The target was an ASCH domain-containing protein: MNDPVAYLDAIKLRLIASPIIAEYRIVKERATRTDGYLRVRATLVNGDSLELVEAFERGRSEIVVLDYRHQWMDAVQSRLRRRWDGAPHHPELSGFPHHVHAENEEHVIAGHPMSILAILDELERLT

The starting antibody Fv, numbered sequentially along its heavy (H:) and light (L:) chains, was: VH: QVQLVQSGAEVKKPGASVKVSCKASGYTLTSYAMHWVRQAPGQGLEYMGWILPKTGMTNYAQKFQGRVTMTRDTSISTVYMEVRRLRSDDTAVYYCATKRGYGLVWGQGTLVTVSS VL: DIVMTQSPSSLSASVGDRVTITCRASQNVHIFLHWYQHEPGKAPKLLIYAARYLQGGVTSRFSGSGSGTDFTLTISTLQPEDFATYYCLQLWGSPWTFGGGTKVDIK

Backbone model:
């Protein structure tokens, strides 16, 4: 699949079906024939909050993730559990610009590109 | 099989409280939100809110804020929904429901009758 | 709250009829709309999820269409077991909200 509109719909269906999401709100969305964007805020069943942001575009045979920022905070939003992003602020890490901020905002480890679909799969394994 | 079994029908007077139980089996209670929905006689379905059994966190629809309390006892895989200061228009069948795939698995319903 | 306006509120029909029920949302709910069938004394039964997808085990006589604010449930050839009340549910916004229901009665 490489249609941004269909891809955006696939993400929405995944949100509806996810066992770990108690509720969500789509803050911003856009999809055209060539590209798309989604920002979602969610409450997880353990009470934590999750913000999901992905920009994507049509590739030859699949969707290409252009940029992302996903953030998982504890139940009172007082402590970062993880952040995944592709922003170029840690060039020293393996997998730059993709990296993961673990536990609190001061700990940064190397990451890999993460779609919203991949984040939901990952969180369902961790929790 | 995921199942939700609710407590039996109740008859209450105006001003009283009612507490309906919902016992879950076939899944881990703390891994899912539990939703509550009611239907008054001759009326449509009405969403009341949810509880997260792991933490006890709740979210109530505006209409029910202040009169409804949802709680849980995870040791017996049970959630509770209590309506206080009952009025005749609280007469309804009350359902618990939990997410399964795209839909919900529902309890059998609990009729609460409020009569003066 | 997102208001779901469902019409008609009731209808009378015969076995074999084509039945069409509509829901209109007060704001864009995209594809986040489910259709339920409900008989008194039983739990609601999911028919259509995300506006147009048939739930497993549900007869293909049921179909759904629409997105955004306007949605339609169609029963192509009404059967005796289809006399029930039908509800749309939006799950885009919190709180979730149901339409007022459409009671389908035997003519």
């Amino acid at each position: 699949m490489n249609d941004p509109v269909a891809y955006l719909d696939a993400i929405k269906l995944r949100l509806i079906a996810s066992p770990i999401i108690a509720e969500y709100r789509i803050v911003k969305e856009r999809a055209t024939r060539t590209d798309g964007y989604l920002r979602v805020r969610a409450t997880l069943v353990n009470g934590d909050s999750l913000e999901l942001v992905e920009a994507f575009e049509r590739g030859r045979s699949e969707i290409v993730v252009l940029d992302y920022r996903h953030q998982w905070m504890d139940a009172v939003q007082s402590r970062l559990r993880r952040r995944w992003d592709g922003a170029p602020h840690h060039p020293e890490l393996s997998g730059f610009p993709h990296h993961v901020h673990a536990e609190n905002e001061e700990h940064v480890i190397a990451g890999h590109p993460m779609s919203i679909l991949a984040i939901l799969d990952e969180l369902e394994r961790l929790t | 099989q995921v199942q939700l079994v609710q407590s039996g029908a109740e008859v209450k007077k105006p001003g009283a409280s009612v507490k309906v139980s919902c016992k879950a089996s076939g899944y881990t209670l703390t891994s899912y939100a539990m939703h509550w929905v009611r239907q008054a006689p001759g009326q449509g379905l009405e969403y009341m809110g949810w509880i997260l059994p792991k933490t006890g966190m709740t979210n109530y629809a505006q209409k029910f804020q202040g009169r409804v309390t949802m709680t849980r006892d995870t040791s017996i895989s049970t959630v509770y929904m209590e309506v206080r200061r009952l009025r005749s228009d609280d007469t309804a069948v009350y359902y618990c429901a939990t997410k399964r795939g795209y839909g919900l698995v529902w309890g059998q319903g609990t009729l609460v009758t409020v009569s003066s | 709250d997102i208001v779901m306006t469902q019409s008609p509120s009731s209808l009378s029909a015969s076995v074999g009829d084509r039945v069409t029920i509509t829901c209109r949302a007060s704001q864009n709910v995209h594809i986040f709309l489910h259709w339920y069938q409900h008989e008194p004394g039983k739990a609601p039964k999911l028919l259509i999820y995300a506006a147009r997808y048939l739930q497993g085990g549900v007869t293909s006589r049921f179909s759904g269409s629409g997105s955004g604010t306007d949605f339609t449930l169609t029963i192509s050839t009404l059967q005796p077991e289809d006399f029930a009340t039908y509800y749309c549910l939006q799950l885009w916004g919190s709180p979730w909200t149901f339409g007022g229901g459409t009671k389908v009665d035997i003519k």

All structures here were predicted, and every binding outcome was computed from their interfaces rather than measured.

The model suggested that H:G101L, in CDR-H3, left affinity for the target lower than before. The glycine had only grazed the helical target residues I16 and A17, and with leucine the antibody could not be placed with confidence. There was probably too little room for a branched side chain so near the helix. The starting design remained the parent sequence.

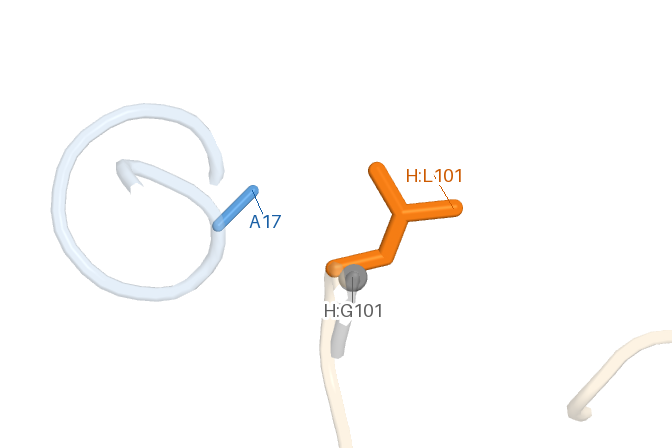
H:G101L is shown near target A17, with the old residue in gray, the new one in orange and the target in blue. In every panel, a dashed line is a polar contact in that particular model; the text counts only contacts that most of the models share.

In predicted binding, the H:Y102N variant was severely impaired. This CDR-H3 tyrosine had lain across target L13, I16 and A17, a nonpolar patch on the helix, whereas the variant had no reliable binding pose. A short, polar asparagine presumably could not cover the surface that the aromatic ring had buried.

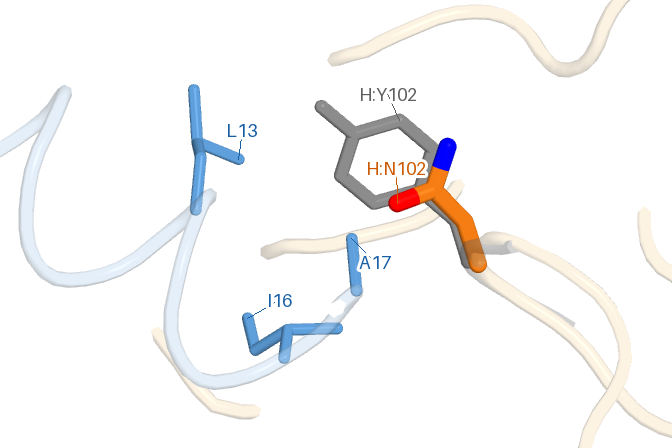
H:Y102N is shown with target L13, I16 and A17.

With L:I31H in CDR-L1, binding was expected to be much poorer. The isoleucine had rested against target D9, and the model found no dependable placement for the variant. Although histidine can pair with an aspartate, its flat, polar ring may have fitted this spot less well than an aliphatic side chain.

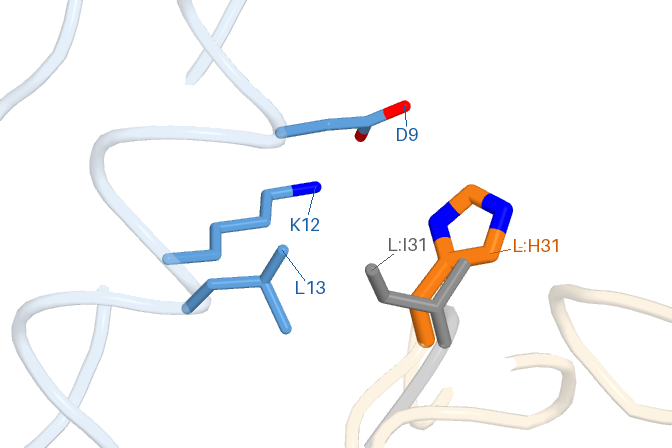
L:I31H is shown with target D9, K12 and L13.

Modelled binding by the H:Y102H variant trailed far behind that of the parent sequence. The tyrosine's contacts with target L13, I16 and A17 gave way to an uncertain pose. Histidine is aromatic but smaller and more polar, so this result and the asparagine one suggested that the patch needed a broad, largely hydrophobic surface.

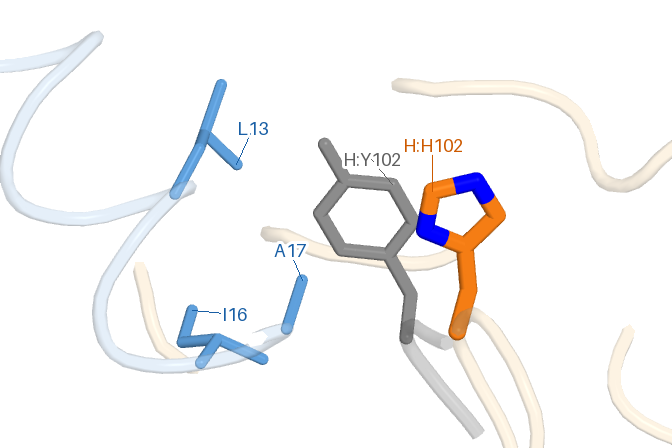
H:Y102H is laid onto the parent's pose beside target L13, I16 and A17.

According to the model, H:T55Y left affinity far lower than before. This CDR-H2 threonine had lightly brushed target N46 and G47, and the tyrosine variant could not be positioned reliably. A lightly touching residue does not always have free space around it, and the large ring may have crowded this turn of the target.

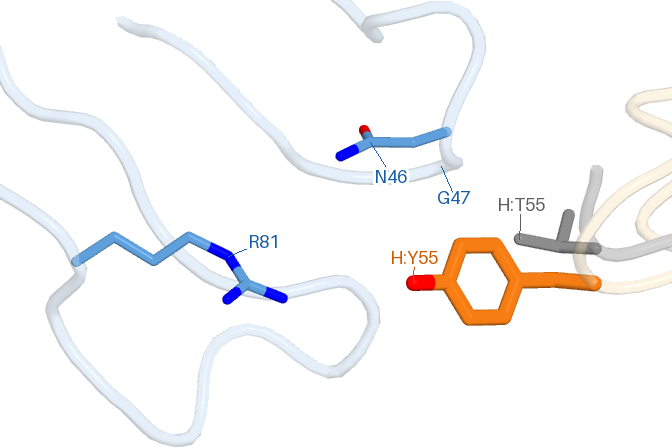
H:T55Y is shown with target N46, G47 and R81.

Binding-wise, the L:L91Y variant was predicted to be badly impaired. In CDR-L3, the leucine had packed against target I16 while its backbone hydrogen-bonded to target Y24. No trustworthy pose emerged with tyrosine, whose bulk perhaps kept the loop from approaching closely enough.

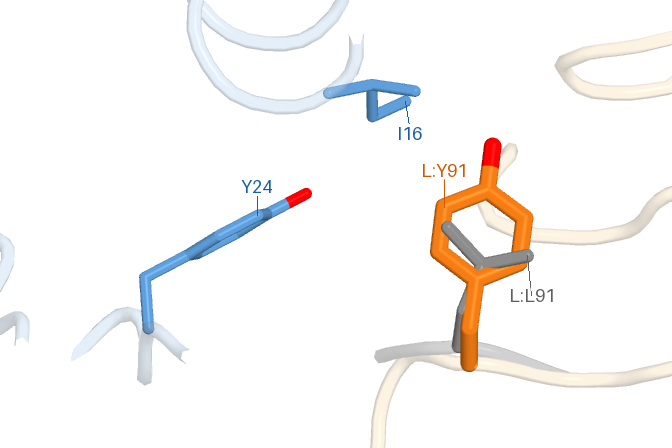
L:L91Y is shown with target I16 and Y24.

When L:L91T was made, binding was predicted to be better. Threonine gave up the packing against target I16, but it kept the backbone hydrogen bond to target Y24 and added one from its hydroxyl to the same residue. A small side chain with a polar partner apparently suited this position better than either leucine or tyrosine. This variant became the parent sequence.

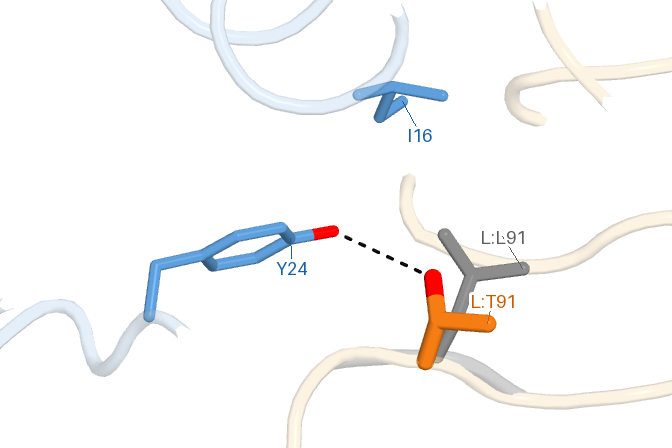
L:L91T is shown with target I16 and Y24.

Computed binding by the H:A33L variant fell far short of that of the new parent sequence. The CDR-H1 alanine had made only glancing contact with the target's A22 and V45, and leucine left the complex without a convincing arrangement. The alanine's value may have lain in being small enough to let its neighbors reach the target.

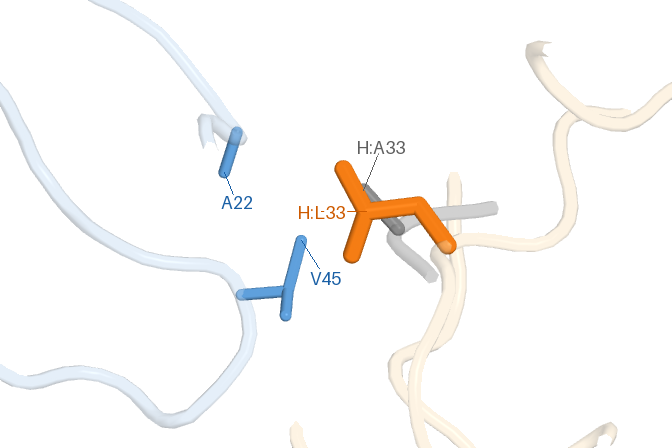
H:A33L is shown with target A22 and V45.

The model indicated that H:K99W sharply lowered affinity. This CDR-H3 lysine had hydrogen-bonded to the backbone of target I16, S18 and I21, where the helix runs into a loop, and the variant had no dependable pose. The end of a helix exposes carbonyl oxygens that suit a positively charged donor. A bulky, neutral tryptophan with a single side-chain donor probably could not serve them.

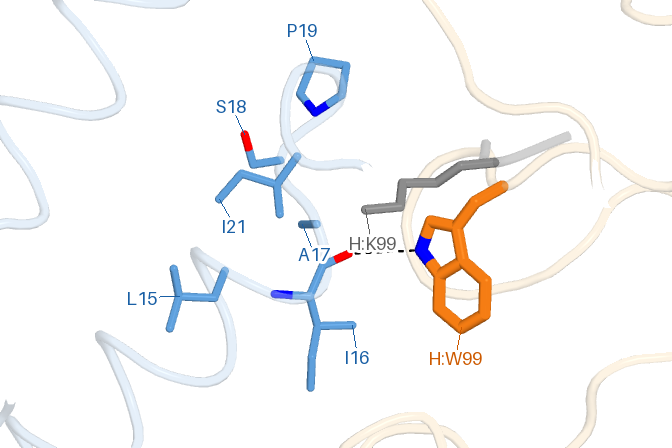
H:K99W is shown with target L15, I16, A17, S18, P19 and I21.

In terms of predicted binding, the L:R52L variant was essentially unchanged. The CDR-L2 arginine had formed a salt bridge with target D9, while leucine made no lasting contact. Salt bridges often gain little over the same charges surrounded by water, which might explain why this one was dispensable. The mutation was not kept.

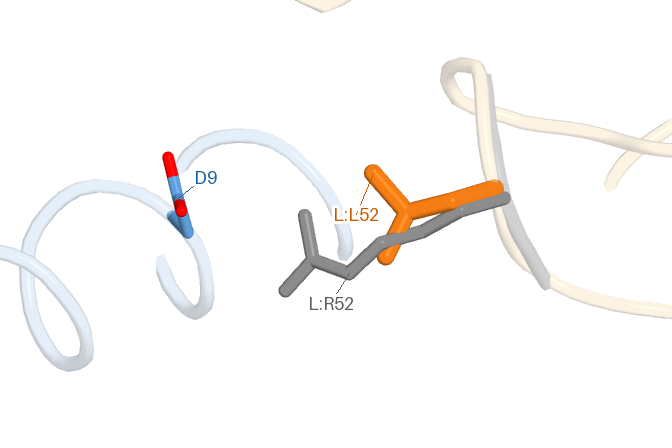
L:R52L is shown with target D9.

With L:H34D in CDR-L1, binding was expected to be far poorer. The histidine had packed against target I16, but aspartate had no steady partner on the target. The losses also spread: H:K99 lost its hydrogen bonds to the backbone of target S18 and I21, and L:T91 lost a hydrogen bond to target Y24. A negative charge beside a hydrophobic patch is costly to bury, and it may also have disturbed these polar groups.

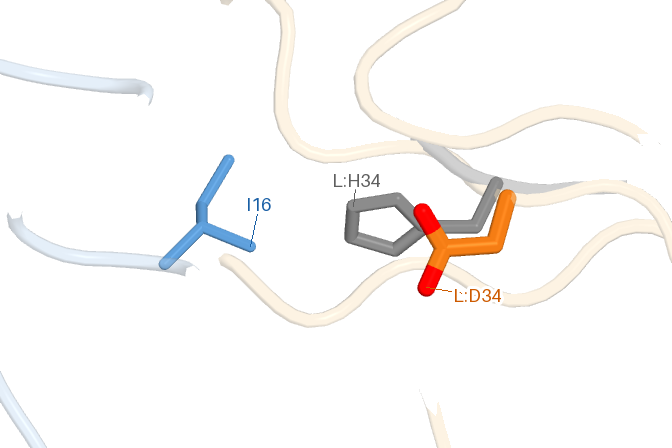
L:H34D is shown with target I16.

Predicted binding by the H:T55V variant surpassed that of the parent sequence. Threonine had scarcely reached target N46, whereas valine packed against it. Valine has nearly the same shape, with a methyl in place of the hydroxyl, so it probably improved the fit without the crowding suspected for tyrosine. The mutation joined L:L91T in the parent sequence.

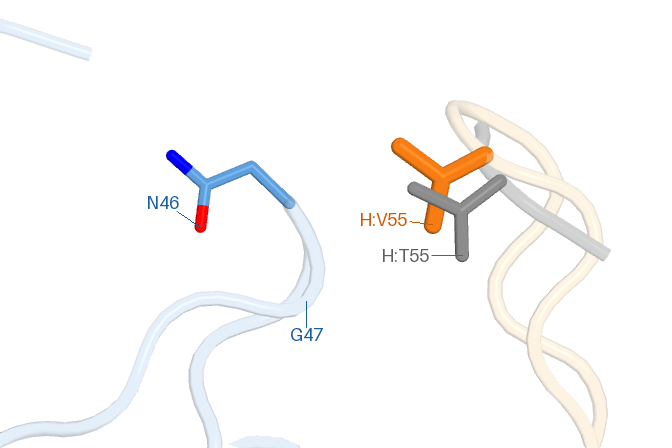
H:T55V is shown with target N46 and G47.

The model suggested that H:K99D left affinity much lower than before. The lysine's bonds to the backbone of target I16, S18 and I21 gave way to an unreliable pose. Aspartate is short and, when charged, cannot donate hydrogen bonds from its side chain, so it would likely be repelled by the carbonyl oxygens that lysine had attracted.

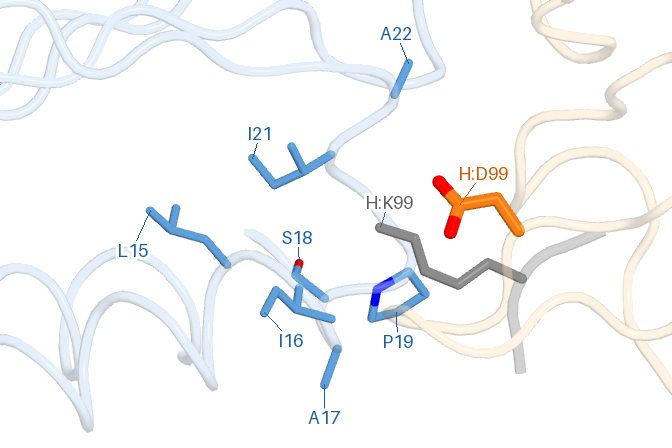
H:K99D is laid onto the parent's pose near target residues including I16, S18 and I21.

Binding-wise, the L:W92N variant was predicted to be greatly improved. The CDR-L3 tryptophan had leaned on target I26, while asparagine hydrogen-bonded to that residue's backbone and packed against target R25. Next door, L:G93 gained a backbone-to-backbone hydrogen bond with target Y24, and L:S94 settled against target E23. L:I31 also regained its packing on target D9. In exchange, H:W50 lost its packing on target E23, and H:N59 lost its hydrogen bond to that residue.

The smaller side chain seemed to let the loop lie closer along the target strand and pair with its backbone, which apparently outweighed the losses. This variant became the parent sequence.

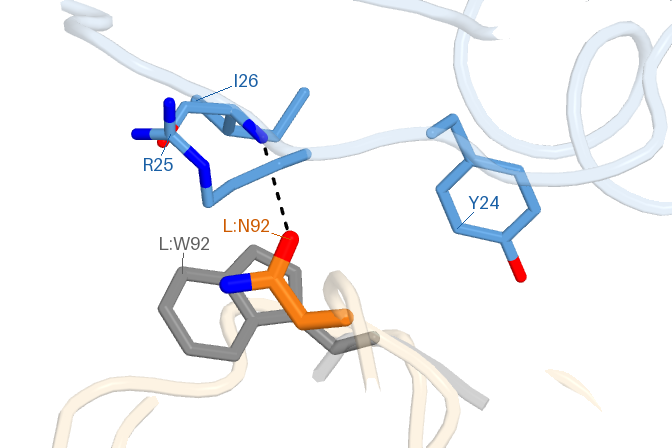
L:W92N is shown with target Y24, R25 and I26.

When H:K99R was made, binding was expected to be comparable. Arginine kept the hydrogen bonds to the backbone of target I16 and S18, lost the one to target I21 and added packing against target A17. Set beside tryptophan and aspartate, it suggested that this position called for a long, positively charged donor. The parent sequence retained lysine.

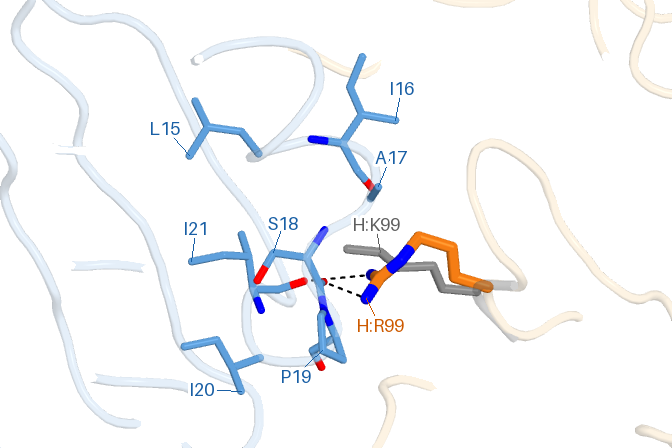
H:K99R is shown with the target stretch from L15 to I21.

Modelled binding by the L:Y53E variant resembled that of the parent sequence. The CDR-L2 tyrosine had packed against target L13, which glutamate only skimmed. That contact may have mattered little because H:Y102 also covered the same leucine. The mutation was not carried forward.

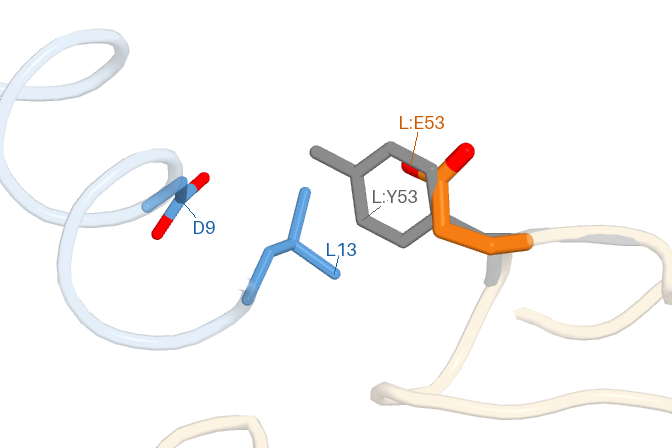
L:Y53E is shown with target D9 and L13.

The model indicated that H:S31E left affinity about where it was. Serine and glutamate alike made only faint contact from CDR-H1 with target P19 and V45. The longer, charged side chain probably stayed mostly in solvent, and the parent sequence kept its serine.

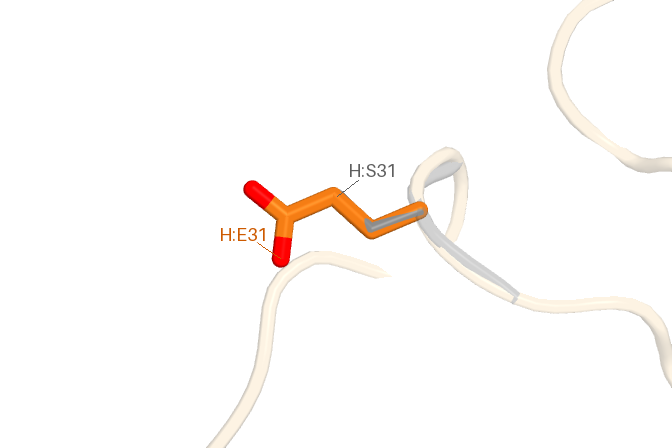
H:S31E is shown with no target residue close enough to be drawn.

The best design overall was H:T55V/L:L91T/L:W92N, which had a confidently modelled interface and was predicted to bind far better than the starting antibody.

Its sequence was: VH: QVQLVQSGAEVKKPGASVKVSCKASGYTLTSYAMHWVRQAPGQGLEYMGWILPKVGMTNYAQKFQGRVTMTRDTSISTVYMEVRRLRSDDTAVYYCATKRGYGLVWGQGTLVTVSS VL: DIVMTQSPSSLSASVGDRVTITCRASQNVHIFLHWYQHEPGKAPKLLIYAARYLQGGVTSRFSGSGSGTDFTLTISTLQPEDFATYYCLQTNGSPWTFGGGTKVDIK

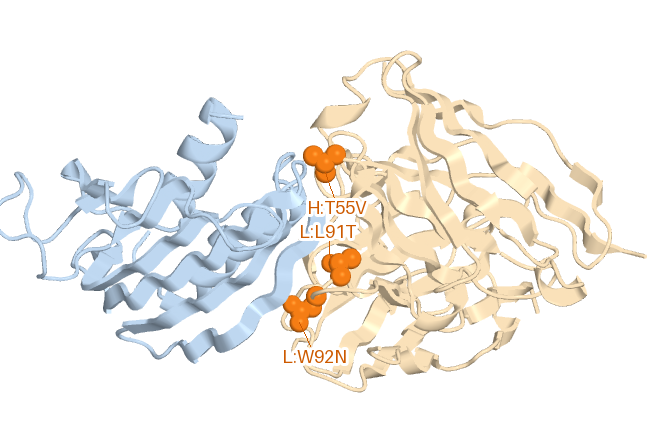
The whole final complex is shown with the target in pale blue, the antibody in pale orange and the side chains of H:T55V/L:L91T/L:W92N as orange spheres.

On the target's helix, the predictions favored broad hydrophobic cover of L13, I16 and A17. Tyrosine at H:102 did far better than smaller, more polar residues, and histidine at L:34 did far better than aspartate. Where the helix ends, they favored a long, positive donor at H:99, either lysine or arginine, reaching the target backbone. L:F32 bridged target K12 and I16 in the helix and Y24 and I26 in the strand, although its contribution was never tested by mutation.

Along the target strand from E23 to I26, the predictions favored small hydrogen-bonding side chains, with threonine at L:91 for target Y24 and asparagine at L:92 for the backbone of target I26. Aliphatic residues were preferred at H:55, where valine met target N46, and at L:31, where isoleucine met target D9 and K12. H:S31, L:R52 and L:Y53 each tolerated the one mutation tried, without predicted gain. The changes to avoid, by these predictions, were bulky replacements at H:33, H:55, H:101 and L:91, a negative charge beside target I16, and the loss of either the broad ring at H:102 or the positive charge at H:99.